# Reviewing an antibody Fv against a Nonomuraea cellulose binding domain

The antibody Fv covered a patch of strands and adjoining loops on a cellulose binding domain-containing protein from Nonomuraea. The surface was rich in serine, threonine and alanine, with a tryptophan and a tyrosine among its larger side chains.

Target sequence: MVQPVTLTNTSGAARTSWTVTFTLPAGHVLTGSWNAAVTVSGQTVTARNLSYNGALGPDASTAFGFQAGRPNGQTTVPSGYTCAN

Starting design: VH: DVQLQESGPSLVKPSQTLSLTCSVTGDSVTSQSWSWIRKFPGNRLEYMGYVDDFGNGAYNPSLKSRISITRDTSKNQYYLDLNSVTTEDTATYYCANYGLVYWGQGTLVTVSA VL: DIVLTQSPATLSVTPGNSVSLSCRASQSLLTILHWYQQKSHESPRLLIKYASTRESGIPSRFRGRGRGTRFRLSINSVETEDFGMYFCQQTKQQFLTFGGGTKLEIK

Every structure and binding effect described here was computed, not measured. Binder residues are marked VH or VL and numbered sequentially along each chain; unmarked residues belong to the target. Each candidate was built on and compared with the working design, the best one so far.

## 1. VL T91D

With VL T91D, predicted binding was greatly reduced. VL Thr91 in CDR-L3 had only grazed target Ala63, and the mutant could not be placed reliably. Partly burying a charge may have been costly, but the contacts did not establish a cause.

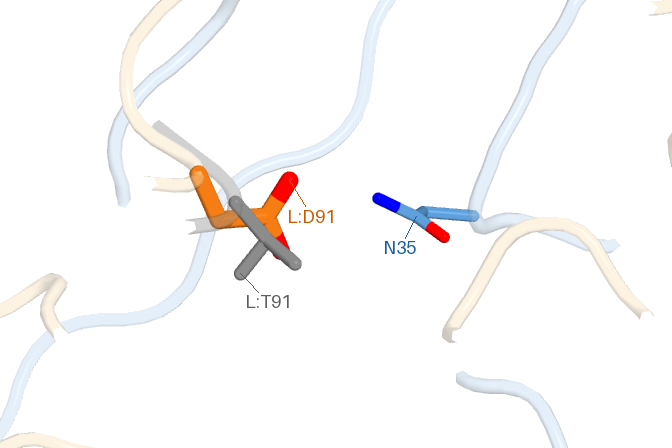
VL T91D is shown near target Asn35, with the old side chain gray, the new one orange and the target blue. Here and below, any dashes link polar atoms that lie close in one sampled model; the text counts only contacts that most of the models share.

## 2. VL I32S

The predicted effect of VL I32S was negative. In CDR-L1, VL Ile32 had rested against target Ser61 and Thr62, which serine hardly reached. The smaller, polar side chain probably gave up useful packing along this strand.

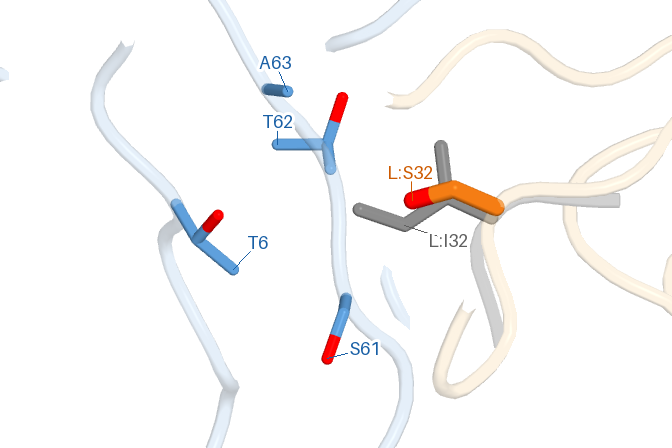
VL I32S is shown with target Thr6, Ser61, Thr62 and Ala63.

## 3. VH N56F

VH N56F left predicted binding essentially unchanged and was not kept. This CDR-H2 position traded a hydrogen bond to the backbone of target Thr31 for packing against the same residue, apparently an even exchange.

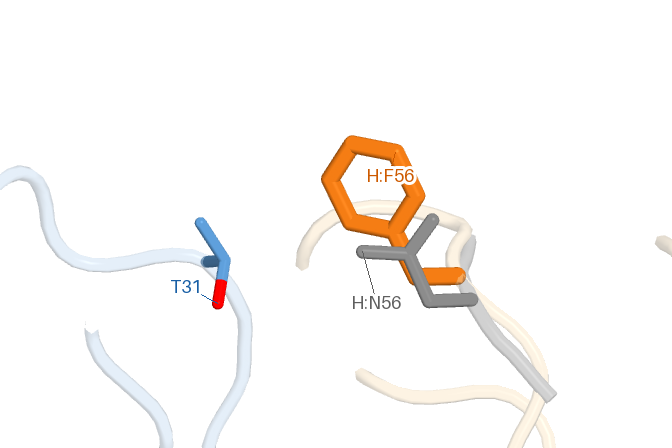
VH N56F is shown beside target Thr31.

## 4. VH D53Q/N56F/G99N and VL T91N

Combining VH D53Q/N56F/G99N with VL T91N was expected to give a much weaker binder. VH Gln53 in CDR-H2 bonded to the backbone of target Val38, replacing the aspartate's hydrogen bond to Ser33. VH Phe56 lay against Thr31, VH Asn99 in CDR-H3 met Tyr52, and VL Asn91 made only marginal contact. Elsewhere, VH Phe54 lost Gly32 and VL Tyr50 lost Asn53. No single mutation could be blamed.

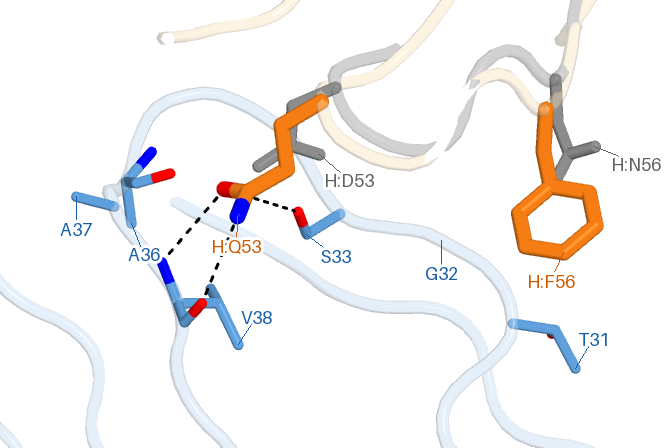
VH D53Q/N56F is shown with target Thr31, Gly32, Ser33 and Val38.

## 5. VH Y50T/N56L/G99F and VL I32S

Predicted binding fell sharply with VH Y50T/N56L/G99F and VL I32S. The original residues had included VH Tyr50 against target Trp34 and VH Gly99 close to Asn35 and Tyr52. No dependable complex emerged. VL I32S had already been unfavorable alone, and replacing glycine with phenylalanine may have added crowding.

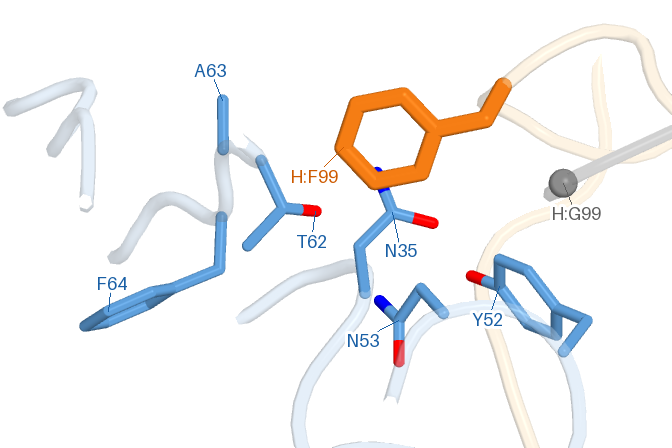
VH G99F is shown among target Asn35, Tyr52, Asn53 and Thr62.

## 6. VH Y98V and VL I32V/Y50I/K92Q

VH Y98V with VL I32V/Y50I/K92Q had a strongly negative predicted effect. VH Tyr98 in CDR-H3 had covered target Trp34 and Asn35, while VL Tyr50 in CDR-L2 had lain across Asn53, Ser61 and Thr62, hydrogen-bonding to the last. Losing both rings plausibly removed broad packing, but the mutant's placement was too uncertain to tell.

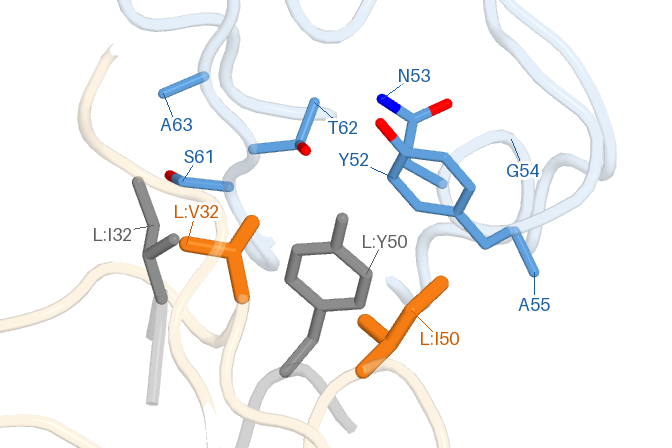
VL I32V/Y50I is shown with target Tyr52, Asn53, Ser61 and Thr62.

## 7. VH F54R

VH F54R improved predicted binding, and this candidate became the working design. The CDR-H2 phenylalanine had packed against target Leu30, Thr31, Gly32 and Val38; arginine instead hydrogen-bonded to the Val38 backbone. A long donor side chain may suit that site, since the gain came even though VH Asp53 lost its bond to Ser33 and VL Tyr50 its contact with Asn53.

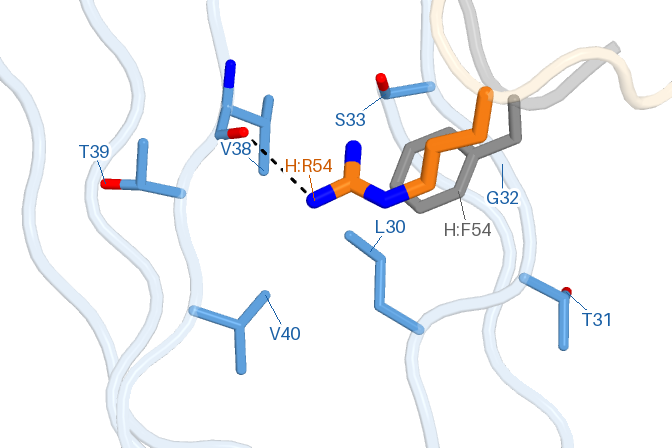
VH F54R is shown with target Leu30, Thr31, Gly32 and Val38.

## 8. VH S33W/Y98M and VL L30F/T91I

The candidate carrying VH S33W/Y98M and VL L30F/T91I was expected to bind far more weakly. In CDR-H1, VH Trp33 replaced a hydrogen bond to the target Ser33 backbone with packing on Ser33, Trp34, Ala36 and Leu50. VH Met98 met Tyr52 instead of Trp34 and Asn35, VL Phe30 met Thr6 instead of Ser61, and the VL Ile91 backbone bonded to Asn35. The Fv shifted, perhaps to accommodate the bulk, and VH Asp52 and VH Asn56 lost their bonds to the target backbone.

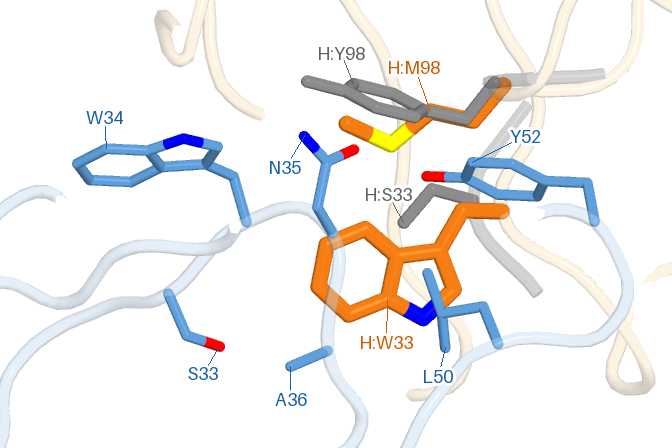
VH S33W/Y98M is shown near target Ser33, Trp34, Asn35 and Tyr52, with the old binder overlaid on the new pose.

## 9. VH D52N/R54F/G57A and VL Y50V

The predicted effect of VH D52N/R54F/G57A with VL Y50V was positive, and all four mutations were carried forward. VH Asp52 in CDR-H2 had bonded to the target Ser33 backbone; asparagine, which can donate as well as accept hydrogen bonds, engaged the Thr31 backbone and Gln67 and packed against Gly32. VH Phe54 recovered its earlier contacts, and VH Asp53 bonded to both the side chain and backbone of Ser33.

VH Ala57 made no lasting contact, and VL Val50 gave up the tyrosine's hold on Ser61 and Thr62. The rearranged CDR-H2 network may have outweighed that loss, although no mutation was isolated.

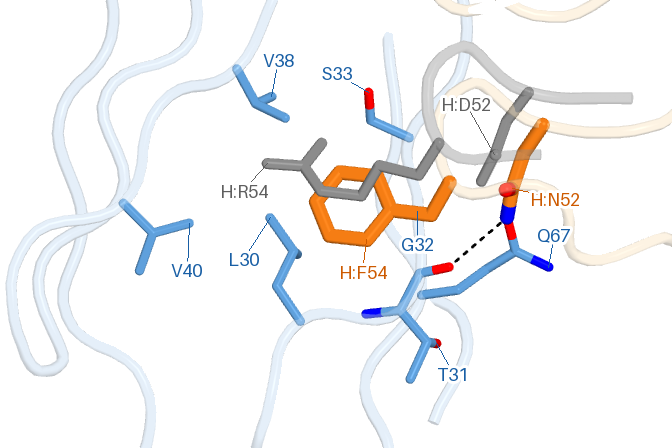
VH D52N/R54F is shown with target Leu30 to Ser33, Val38 and Gln67.

## 10. VL F95L

Predicted binding was about the same after VL F95L, which was not adopted. Neither side chain at this CDR-L3 position touched the target consistently. VH Ser33 lost its packing against Trp34 at no evident cost.

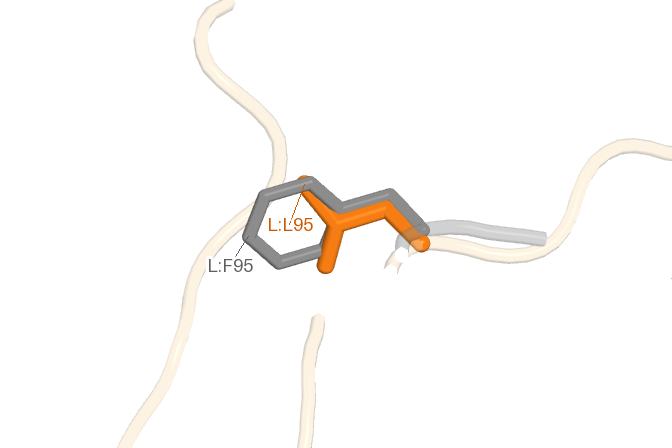
VL F95L is shown with no target residue near enough to draw.

## 11. VH D53Y/F54Y and VL L30Y/Q93V

VH D53Y/F54Y with VL L30Y/Q93V greatly reduced predicted binding. The mutations removed the carboxylate that had bonded to target Ser33 and enlarged the residues facing Val38 and Ser61; VL Gln93 had made no stable contact. Three new tyrosines may have crowded the interface, but no reliable pose was available to check.

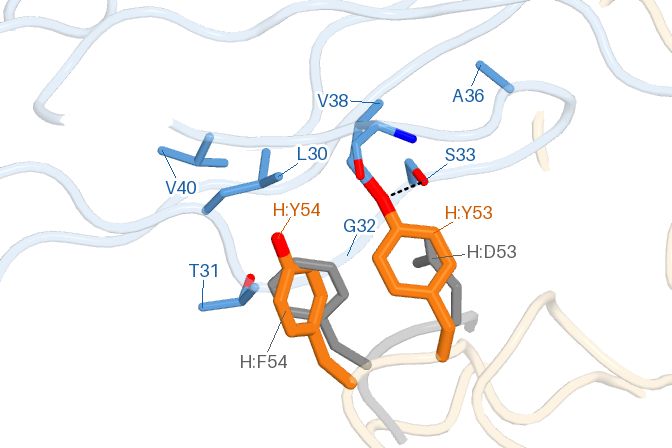
VH D53Y/F54Y is shown with target Leu30 to Ser33 and Val38.

## 12. VH Y50T

VH Y50T had a neutral predicted effect, leaving the working design as it was. By now this CDR-H2 tyrosine only brushed target Trp34 and Gln67, which may explain why a threonine without steady contacts was tolerated. The bond from VH Asn52 to Gln67 and the contact of VL Gln94 with Val2 also disappeared.

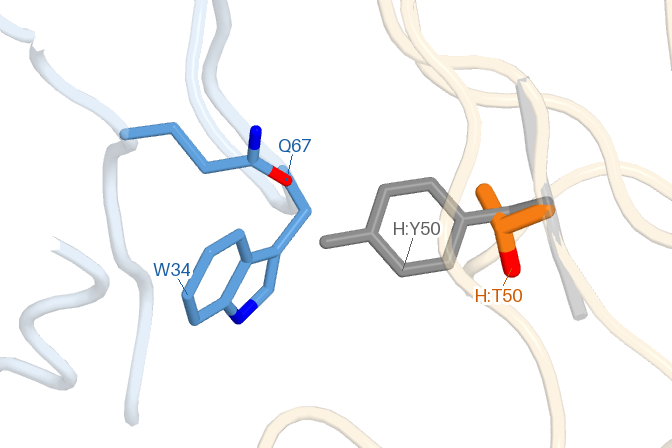
VH Y50T is shown near target Trp34 and Gln67.

## 13. VH G99K/Y102F and VL T31S/Q94L

A much weaker binder was expected from VH G99K/Y102F with VL T31S/Q94L. VL Thr31 had touched target Ala60 and bonded to the Ser61 backbone, and VL Gln94 had rested against Val2 and Trp34. Both VH residues had made only glancing contact. Without a trustworthy model of the mutant complex, the cause remained open.

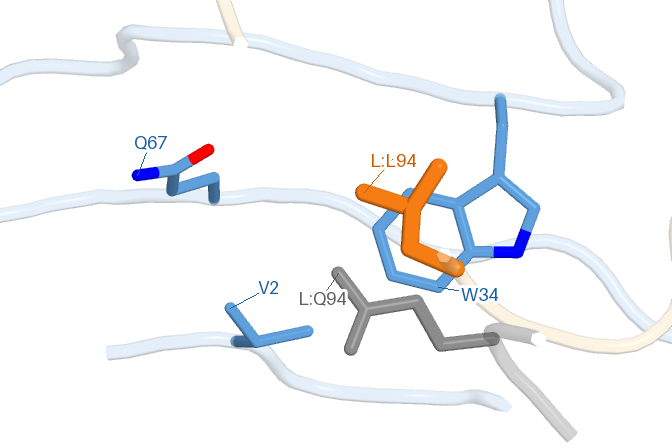
VL Q94L is shown with target Val2, Trp34 and Gln67.

## 14. VH Q32P/D53G/G99P and VL Q94N

For VH Q32P/D53G/G99P with VL Q94N, the predicted effect was strongly negative. VH Pro32 lost the contact with target Leu50, VH Gly53 lost the bonds to Ser33, and VL Asn94 kept Trp34 but not Val2. The Fv moved, with VH Pro99, VL His34 and VL Lys49 now against Tyr52. That packing apparently could not replace the hydrogen bonds lost around target Ser33.

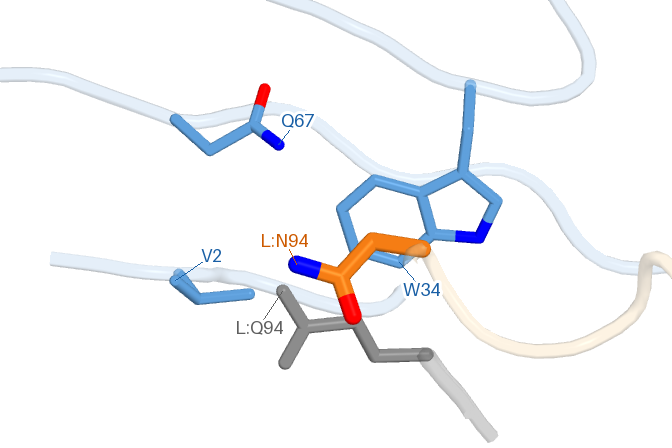
VL Q94N is shown beside target Val2, Trp34 and Gln67.

## 15. VH Y50Q/N52H/Y98W/G99F

Predicted binding was greatly reduced by VH Y50Q/N52H/Y98W/G99F. VH His52 still touched target Gly32 but lacked the asparagine's hydrogen bonds, and VH Gln50 had no steady partner. VH Trp98 retained Trp34 and Asn35, while VH Phe99 pressed against Tyr52. The larger residues may have driven the accompanying shift, in which VH Gln32 and VH Ser33 lost their contacts.

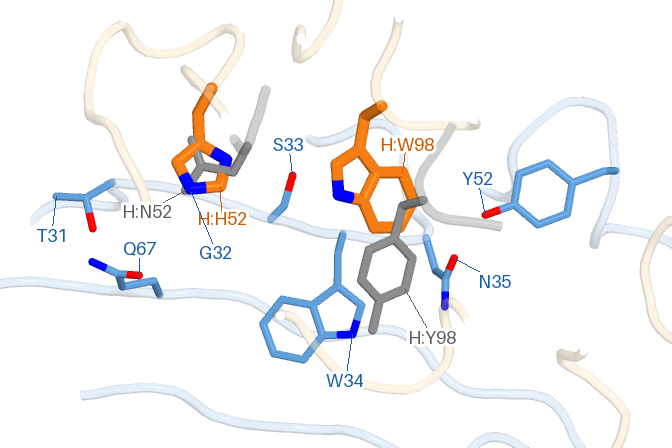
VH N52H/Y98W is shown with target Thr31 to Asn35, Tyr52 and Gln67.

## 16. VH S33D/D53N and VL I32V/K92S

VH S33D/D53N with VL I32V/K92S was expected to bind much more weakly. VH Asp33 bonded to the backbone of target Asn35 instead of Ser33, and VH Asn53 scarcely reached Ser33. VH Asn52 left Thr31, Gly32 and Gln67 for the Ser33 backbone. VL Val32 preserved its packing and VL Ser92 stayed peripheral, so the disturbed VH network seemed the likelier cause, despite new contacts with Trp34.

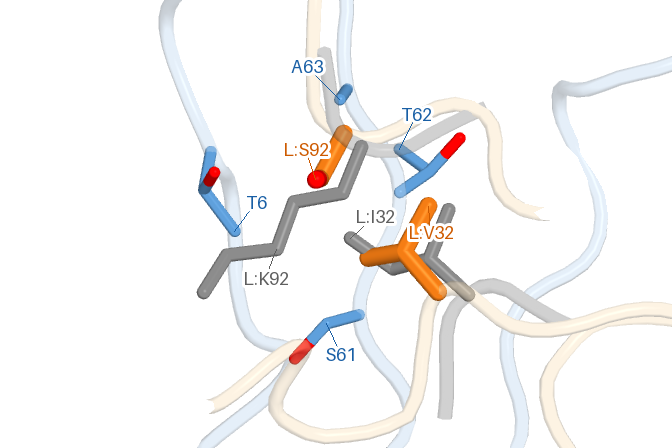
VL I32V/K92S is shown with target Thr6, Ser61, Thr62 and Ala63.

## 17. VL V50Y/T91D/K92L/Q94R

With VL V50Y/T91D/K92L/Q94R, predicted binding improved, and the set entered the working design. The restored VL Tyr50 packed against target Asn53 and Thr62 and hydrogen-bonded to Thr62. VL Asp91 bonded to Asn35, whose amide is a natural partner for a carboxylate. VL Leu92 remained marginal, and VL Arg94 kept the contacts with Val2 and Trp34.

Because VL T91D alone had been strongly unfavorable, its effect seemed to depend on context. The altered charges nearby in CDR-L3 might have helped, but their role was not tested separately.

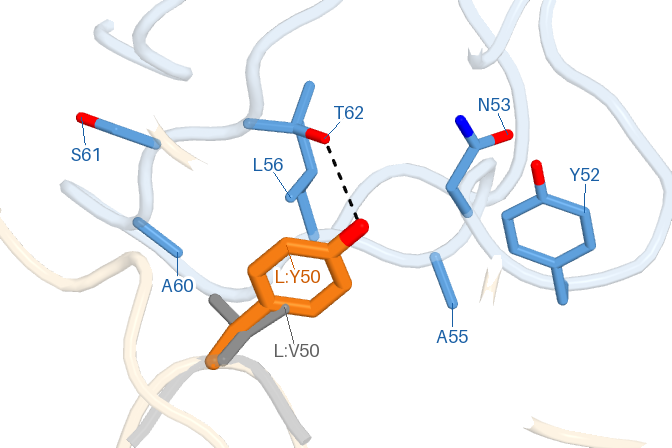
VL V50Y is shown with target Tyr52, Asn53, Ser61 and Thr62.

## 18. VH F54N

VH F54N had a large negative predicted effect and was discarded. Asparagine stayed against target Thr31 and Gly32 and added a bond to the Thr31 backbone, but lost Leu30 and Val38; VH Asp53 also stopped packing on Ser33. Phenylalanine and arginine had both reached Val38, suggesting that reach mattered more here than polarity.

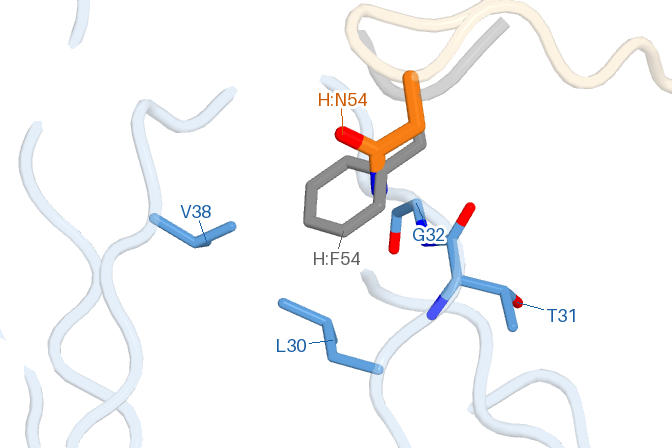
VH F54N is shown with target Leu30, Thr31, Gly32 and Val38.

## The resulting design and what the target favored

Candidate 17 was the best overall and was expected to be a much stronger binder than the start. It differed from the start by VH D52N/G57A and VL T91D/K92L/Q94R.

Final design: VH: DVQLQESGPSLVKPSQTLSLTCSVTGDSVTSQSWSWIRKFPGNRLEYMGYVNDFGNAAYNPSLKSRISITRDTSKNQYYLDLNSVTTEDTATYYCANYGLVYWGQGTLVTVSA VL: DIVLTQSPATLSVTPGNSVSLSCRASQSLLTILHWYQQKSHESPRLLIKYASTRESGIPSRFRGRGRGTRFRLSINSVETEDFGMYFCQQDLQRFLTFGGGTKLEIK

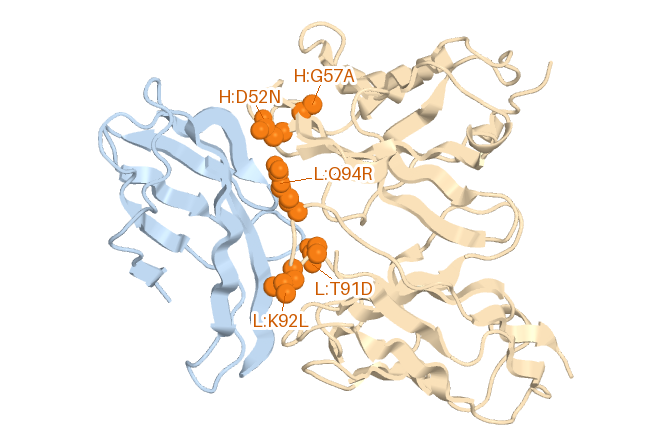
The final complex is shown with the target pale blue, the binder pale orange and the side chains changed from the start as orange spheres.

The predictions favored compact polar side chains along target Thr31 to Ser33, notably VH Ser33, VH Asn52 and VH Asp53, all bonding to the backbone. Beside them, VH position 54 did best with a side chain long enough to reach Val38, either phenylalanine or arginine. Along Ser61 to Ala63, hydrophobic VL Ile32 was preferred to serine. VH Tyr98 covered Trp34 and Asn35, and VL Tyr50 covered Asn53 and Thr62, though neither was varied alone. VL Asp91 opposite Asn35 was favorable only as part of a combination. VH positions 50 and 56 and VL position 95 tolerated the single mutations tried.

The predictions argued against small polar residues at VH position 54 or VL position 32, and against packing gained at the expense of the hydrogen-bond network around target Thr31 to Ser33. Every candidate replacing VH Asp53, VH Tyr98 or VH Gly99 fared much worse, always alongside other mutations, so keeping an aspartate, a tyrosine and a glycine there was the safer reading.